The starting design is an antibody Fv that sits against strands, loops and helical residues of NAD kinase (nadK) from Syntrophomonas wolfei. All structures and binding effects here are predicted, not measured.

Target: MKIILVNNRFKENTEKKAQEIAGQLSALNVEVIIDNGLDEPYAGTVDFIMVLGGDGTMLRAARRYGQRAIPVLGVNMGTVGFLSNIEINELAEYLPLILREEYSLEARMMLEVAVFQQQSLLTRVFCLNELLLRSNSPRMLSFALEISGQKLEPYRGDGLIVSTTTGSTAYSLSAGGPIADPQLDAFIVTPVASHIINKRPLVVSPEREISLHLLEEREAIIGIDGQIKMDFGAENRVLIKRAPHPLLMVNLKAKPFFTSIDRSLQRQ

Starting design: VH: QVQLVQSGAEVKKPGSSVKVSCKASGGTFSSYAIHWVRQAPGQGLEWMGVIIPILGTADYNQRFKGRVTITADESTSTAYMELSSLRSEDTAVYYCARGHTWKTSHGYFDYWGQGTLVTVSS VL: DIVMTQTPLSLSVTPGQPASISCRSSQSLLHSIGFTYLHWYLQKPGQSPQLLIYLGSNRASGVPDRFSGSGSGTDFTLKISRVEAEDVGVYYCMQALQTPLTFGQGTKLEIK

In silico complex, binder last:
């Protein structure tokens, strides 16, 4: 059995805790790979991913490993979030179930984001929460949104968010988008400070393709999960689709989304 | 309570196909492996294959050499086993069973369907 | 494929007496993390199989404590400390270490 431990090297306790857990697992003949974000993602076959930290560490794990159909467990290290399942002090209790593979899985839709320069693919990335298109200057953007080849009236404002349902409680919410049940597959398209009054958030079928490009020369940025930034100009376009594979989140402990939603949002 | 309810008995001619359904209720469907096991009259148990609905991944016993297809419909919590090019030797009771895990191996079968008799007569 | 061999294939037991069923695998069923991927099932007359023992020695929910599993590597034993009339049926071992999953031939238990 081979397990990846994902931590955030900038959080003092997670690095030491990851080494402690790795030692415990190695004593049980479990091979452990530690991913602290410094090296390339581990490319070999693994059975399980354990994320030690908050939602941000889970987002990195999802981008690195989410397309590989590997179970991912969020272990909370102190900061309340939406993506952890158990607390670090409960890990010893649940470790036997993890090793016996006695847990259920929940699928979370991801985005596939392809950025082009003219007709050439520059990069392809996956994300769990959202893509953000935003101005990189005090000036507004003018940009086009197409949904499965259907051109909407031009947008003018600070930008646009294309979110998964999991991302509905992140930037999309702050920009006025709805809270969505993370078990649904959908895109949530939320304008950011739109100058055009009738541009409302859209809920879009996950089978659609979403395209964005600028209508005039401006400095813009594509943001991925609030953690990756890419320059975006008039020569670029981005295509957004449902990713081929969902993130497989491990469920060891019941965490009802609706009964916990007010509590989780109050802590943001 | 988890329950697995299978479709009714069928009588088939050699060379035809059969599709047996297995509907799960009373629990989570998509994240547990669904296995198919058959038992010819007076014989032991034979594993046919497995599906993991959340992944859409299936694995088969090579003894059936592509004659078996296992699928799942998450919206109805139903797994299906289709056996084609039927022979008289395929006369058996066909069971579905739920593994305790999402994997194609390691599983123990904690819930079983009632069985579906398929009779292949010339 | 991993071949599973059960002995005996048939067993007649006086009520209240012990019974023992052996299962042997063509290769080790012990995983490197210490689990043995061997399971036992009982098929009572006219019924679907039911789980008795999982991972070599663990009793399934609702299984009486007169049933026990033991063994290691390639040799496994199911024991019934005192056979009762309700224990009649066919007992199967199954390996789940790798696909294809394979069963033993079955051991038919009858009351004398």
């Amino acid at each position: 059995m081979k397990i990846i431990l994902v931590n955030n090297r900038f959080k003092e306790n997670t690095e030491k805790k990851a080494q402690e857990i790795a030692g415990q697992l190695s004593a049980l003949n479990v091979e452990v790979i530690i991913d602290n974000g410094l090296d390339e993602p581990y490319a070999g076959t693994v059975d399980f991913i354990m994320v030690l930290g908050g939602d941000g560490t889970m987002l990195r794990a999802a981008r690195r490993y989410g397309q590989r159909a590997i179970p991912v467990l969020g272990v909370n290290m102190g900061t309340v979030g939406f993506l952890s399942n158990i607390e670090i002090n409960e890990l010893a209790e649940y470790l036997p179930l993890i090793l016996r593979e006695e847990y259920s899985l929940e699928a979370r839709m991801m985005l596939e984001v392809a950025v082009f320069q003219q007709q050439s693919l520059l990069t392809r990335v996956f994300c769990l929460n959202e893509l953000l298109l935003r101005s990189n200057s005090p000036r507004m953007l003018s940009f086009a949104l197409e949904i499965s080849g259907q051109k909407l009236e031009p947008y003018r404002g600070d930008g646009l968010i294309v979110s998964t349902t999991t991302g509905s409680t992140a930037y999309s919410l702050s920009a006025g988008g709805p809270i969505a049940d993370p078990q649904l597959d959908a895109f949530i398209v939320t304008p950011v400070a739109s100058h055009i009054i009738n541009k409302r958030p859209l809920v879009v079928s996950p089978e659609r393709e979403i395209s964005l490009h600028l209508l005039e020369e401006r400095e813009a940025i594509i943001g991925i999960d609030g953690q990756i930034k890419m320059d975006f100009g008039a020569e670029n376009r981005v295509l957004i689709k449902r990713a081929p594979h969902p993130l497989l989140m491990v469920n060891l402990k019941a965490k009802p989304f609706f009964t916990s939603i007010d509590r989780s949002l109050q802590r943001q | 309570q988890v329950q697995l309810v299978q479709s009714g008995a069928e009588v088939k001619k050699p060379g035809s196909s059969v599709k047996v359904s297995c509907k799960a209720s009373g629990g989570t469907f998509s994240s547990y492996a669904i296995h198919w096991v058959r038992q010819a009259p007076g014989q032991g148990l034979e594993w046919m294959g497995v599906i993991i609905p959340i992944l859409g991944t299936a694995d088969y016993n090579q003894r059936f050499k592509g004659r078996v297809t296992i699928t799942a419909d998450e919206s109805t919590s139903t797994a299906y086993m289709e056996l084609s090019s039927l022979r008289s030797e395929d006369t058996a009771v066909y069971y579905c069973a739920r593994g305790h895990t999402w994997k194609t191996s390691h599983g123990y079968f904690d819930y079983w369907g009632q069985g579906t008799l398929v009779t292949v007569s010339s | 494929d991993i071949v599973m061999t059960q002995t005996p294939l048939s067993l007649s037991v006086t009520p209240g007496q012990p019974a023992s069923i052996s299962c042997r695998s063509s290769q080790s069923l012990l995983h490197s993390i210490g689990f043995t991927y061997l399971h036992w099932y009982l098929q009572k007359p006219g019924q679907s199989p039911q789980l008795l023992i999982y991972l070599g020695s663990n009793r399934a929910s609702g299984v009486p404590d007169r049933f026990s599993g033991s063994g290691s590597g390639t040799d496994f034993t199911l024991k019934i400390s005192r056979v009762e009339a309700e224990d009649v049926g066919v007992y199967y071992c199954m390996q789940a270490l790798q696909t294809p999953l394979t069963f033993g031939q079955g051991t038919k238990l009858e009351i004398k």

H: and L: mark the binder's heavy and light chains, each numbered sequentially, and target residues have no prefix. CDR-H1 and CDR-H2 rest on the S104–A107 strand and L248. CDR-H3 meets P71, Y103 and the acidic D47, E101 and E102, while the light chain covers M1, V30, L99 and R100. Each candidate modifies the current lead, the best design so far.

Problem: What do H:Y32H and H:L55Y do together?

Solution: Predicted binding is weaker, so neither is kept. H:Y55 retains L248 and hydrogen-bonds to the A69 backbone, but the smaller H:H32 only grazes S104, and H:I54 loses E106. The lost packing may outweigh the new bond.

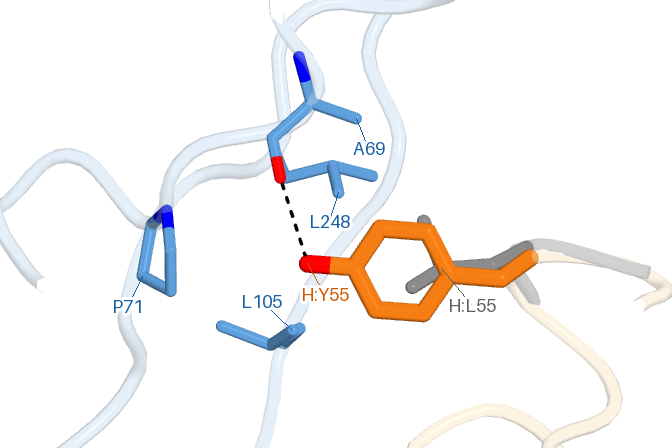
H:L55Y near A69, P71, L105 and L248, with the old side chain gray, the new one orange and target residues blue. Dashes in these pictures mark polar contacts in a single prediction; the text goes by what most predictions agree on, which may be fewer bonds.

Problem: How does L:T36N fare with L:H39Y?

Solution: The pair is expected to hurt badly and is dropped. Neither original residue steadily touches the target, and the candidate cannot be placed reliably, so contacts offer no explanation.

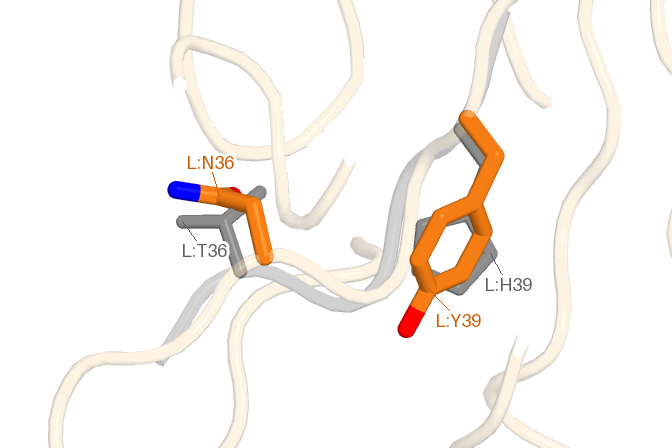
The replacements L:T36N and L:H39Y.

Problem: What if L:T36N comes with H:L55M instead?

Solution: Predicted binding is slightly stronger, making this the current lead. Methionine lies against L248 as leucine did, and L:N36 has no stable partner on the target, leaving the gain unexplained. Since L:T36N is tolerated here, L:H39Y probably caused the previous setback.

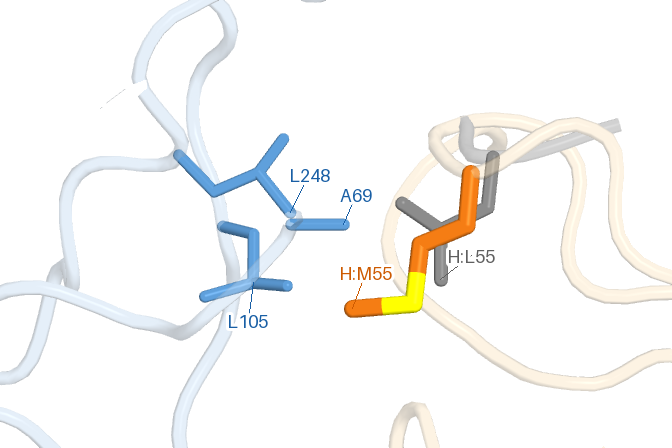
H:L55M beside A69, L105 and L248.

Problem: What follows from H:H35S plus H:M55L?

Solution: These replacements are predicted to impair binding, and the lead stands. L248 stays covered, but H:K103 loses its salt bridge to D47. Neither H:H35 nor H:S35 steadily contacts the target, so any effect there is probably indirect, perhaps through support of CDR-H3.

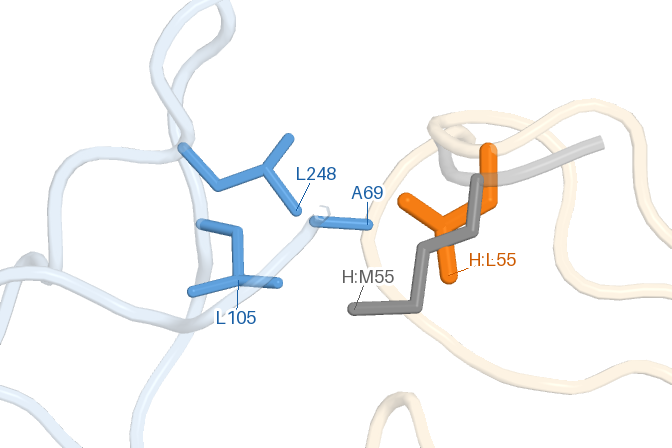
H:M55L with A69, L105 and L248.

Problem: How about H:S31H with H:M55L?

Solution: This candidate is expected to hurt and is set aside. Histidine keeps serine's contacts and adds a hydrogen bond to S104. However, the H:W102 hydrogen bond to Y103 and the H:K103 salt bridge to D47 disappear, and these may matter more.

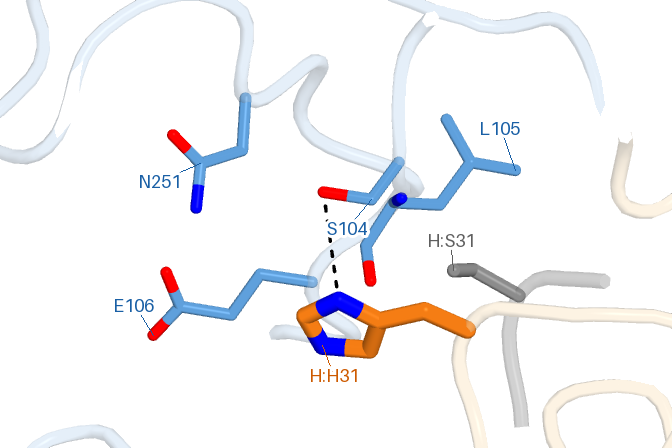
H:S31H near S104, L105, E106 and N251.

Problem: What happens when H:M55L accompanies H:G99S?

Solution: The combination is expected to help slightly, and both carry forward. Leucine still meets L248, L:H31 picks up M1, and H:W102 loses its packing against Y103. H:S99 makes no lasting target contact, but replacing flexible glycine may steady CDR-H3.

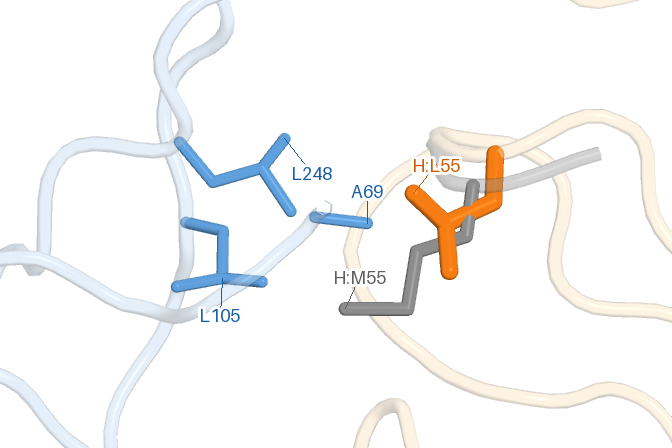
H:M55L alongside A69, L105 and L248.

Problem: Where do H:S99G and L:F35Y take the design?

Solution: Predicted binding is slightly weaker, so the lead is unchanged. Tyrosine rests on L99 and R100 just as phenylalanine did, with no new bond from its hydroxyl. Restoring glycine may be the cost, though the contacts do not show it.

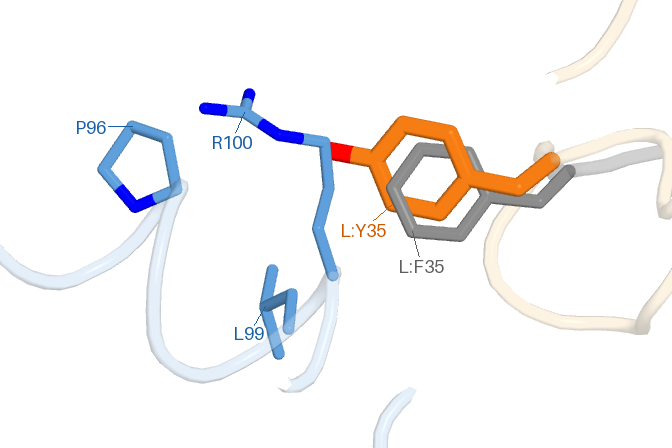
L:F35Y near P96, L99 and R100.

Problem: And if H:S99G is paired with H:S31N?

Solution: This is predicted to impair binding, and neither replacement stays. Asparagine preserves packing on S104 and L105 and hydrogen-bonds to the L105 backbone, so its contacts reveal no penalty. The return to glycine, shared with the previous candidate, is again a suspect.

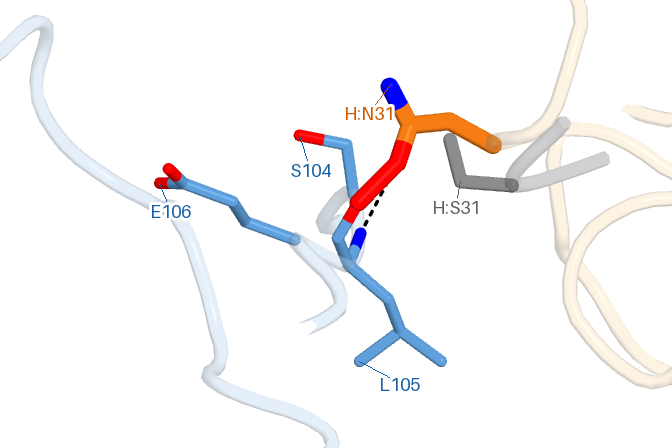
H:S31N beside S104, L105 and E106.

Problem: What is the effect of H:T57R with L:N58D?

Solution: Predicted binding is stronger, and this becomes the current lead. Where asparagine had no steady contact, L:D58 forms a salt bridge with R100. H:L55 also gains A69, while H:R57 does not engage the target. Charge pairing is the likeliest reason, although the replacements are not tested separately.

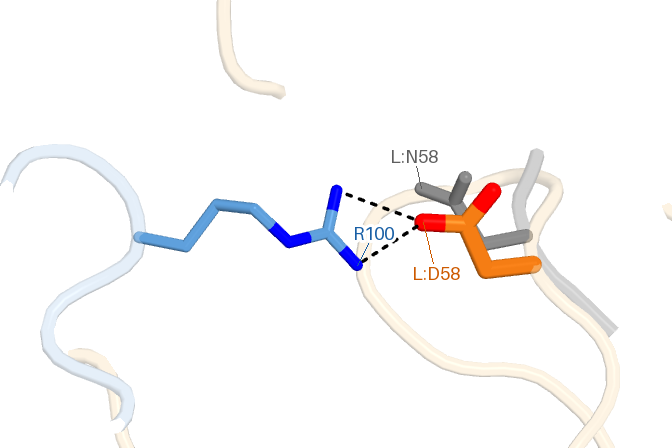
L:N58D and target residue R100.

Problem: What comes of combining H:R57Y, H:S99G and L:D58N?

Solution: Predicted binding is far weaker, and all three are discarded. Neutral asparagine gives up the R100 salt bridge, H:L55 leaves A69, and H:Y57 finds no stable contact. This fits an important role for the charge pair, but the heavy-chain replacements may share the blame.

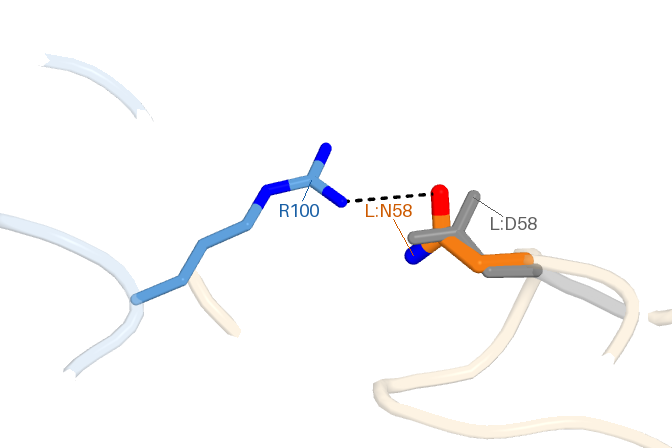
L:D58N and target residue R100.

Problem: Do L:S32D and L:F35L shift the balance?

Solution: Predicted binding is about the same, so the lead remains. The hydrogen bond to N29 involves backbone and survives the switch to aspartate. Leucine keeps R100 but loses L99, suggesting that the aromatic ring is dispensable here.

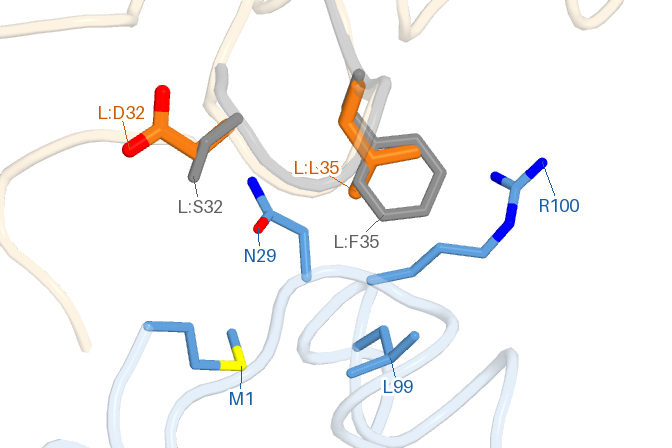
L:F35L and L:S32D with M1, N29, L99 and R100.

Problem: How do H:S30K and L:L55F compare with the current lead?

Solution: Little change in binding is expected, and neither is adopted. Phenylalanine settles against R100, which leucine only brushed, while H:K30 just reaches A107. Meanwhile H:S31 loses packing on L105 and H:L55 on A69, possibly cancelling any gain.

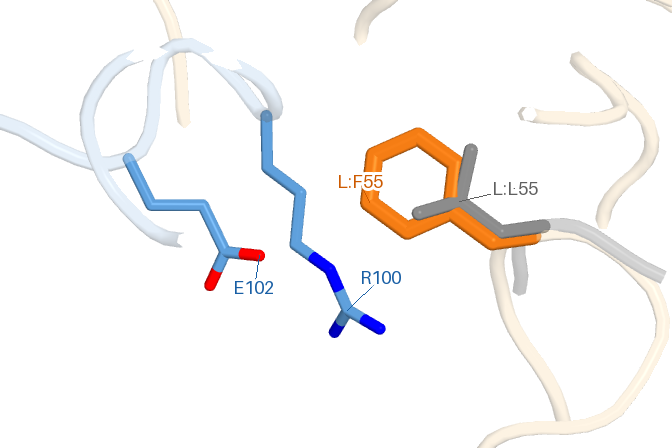
L:L55F near R100 and E102.

Problem: What about L:H31R, L:F35L and L:L55F together?

Solution: The trio is predicted to improve binding and becomes the current lead. L:F55 lies against R100, while L:L35 keeps R100 and releases L99. L:R31 only skims M1 and D47, whereas histidine packed against M1.

An aromatic face suits arginine's flat charged group, and L:R31 may feel some attraction to D47. Both L:F35L and L:L55F appeared in neutral candidates, so the gain could come from their combination, from L:H31R, or from omitting their earlier partners.

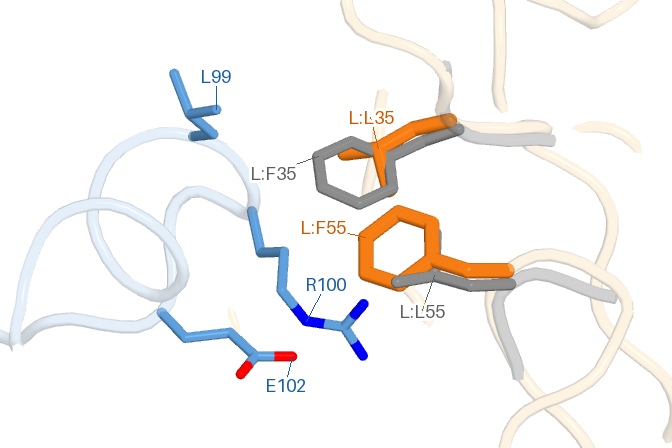
L:F35L and L:L55F around L99, R100 and E102.

Problem: What do L:Y37I and L:F55W bring?

Solution: Predicted binding barely moves, and the lead is retained. Tryptophan holds R100 and adds a hydrogen bond to E102. However, L:I37 loses tyrosine's faint touch on L99, and H:W102 loses both packing and hydrogen bonding with Y103, which may offset the addition.

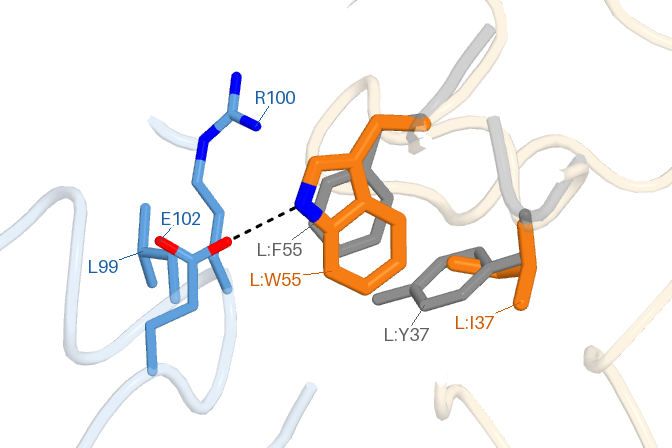
L:F55W and L:Y37I with L99, R100 and E102.

The best design overall carries H:T57R, H:G99S, L:H31R, L:F35L, L:T36N, L:L55F and L:N58D. Its predicted binding is far stronger than the starting design's, and its interface is modelled with confidence.

Final design: VH: QVQLVQSGAEVKKPGSSVKVSCKASGGTFSSYAIHWVRQAPGQGLEWMGVIIPILGRADYNQRFKGRVTITADESTSTAYMELSSLRSEDTAVYYCARSHTWKTSHGYFDYWGQGTLVTVSS VL: DIVMTQTPLSLSVTPGQPASISCRSSQSLLRSIGLNYLHWYLQKPGQSPQLLIYFGSDRASGVPDRFSGSGSGTDFTLKISRVEAEDVGVYYCMQALQTPLTFGQGTKLEIK

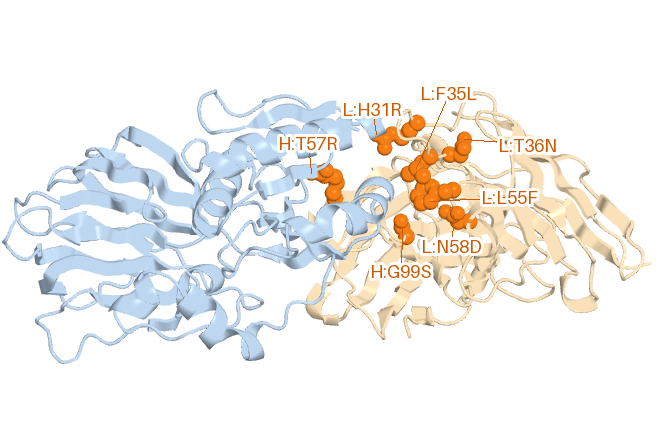
The final complex, with the target pale blue, the binder pale orange and side chains that differ from the start as orange spheres.

For this target, the predictions favor an intact CDR-H3: aromatic H:W102 against P71, Y103 and L105, positive H:K103 pairing with D47 and E101, and hydrogen bonds from H:H100, H:H106 and H:Y108 along R100–E102. Nearby, they favor small H:S31 and aromatic H:Y32 on the strand, with hydrophobic H:I54 and H:L55 over L248, where methionine also serves in place of the leucine. Serine appears preferable to glycine at H:99, though it was never tested alone.

On the light chain, they favor surrounding R100 with acidic L:D58, aromatic L:F55 and hydrophobic L:L35, while L:I33 covers M1. They argue against neutralizing L:D58, probably against tyrosine at L:39, and against gaining a new hydrogen bond at the expense of the CDR-H3 contacts with D47 and Y103.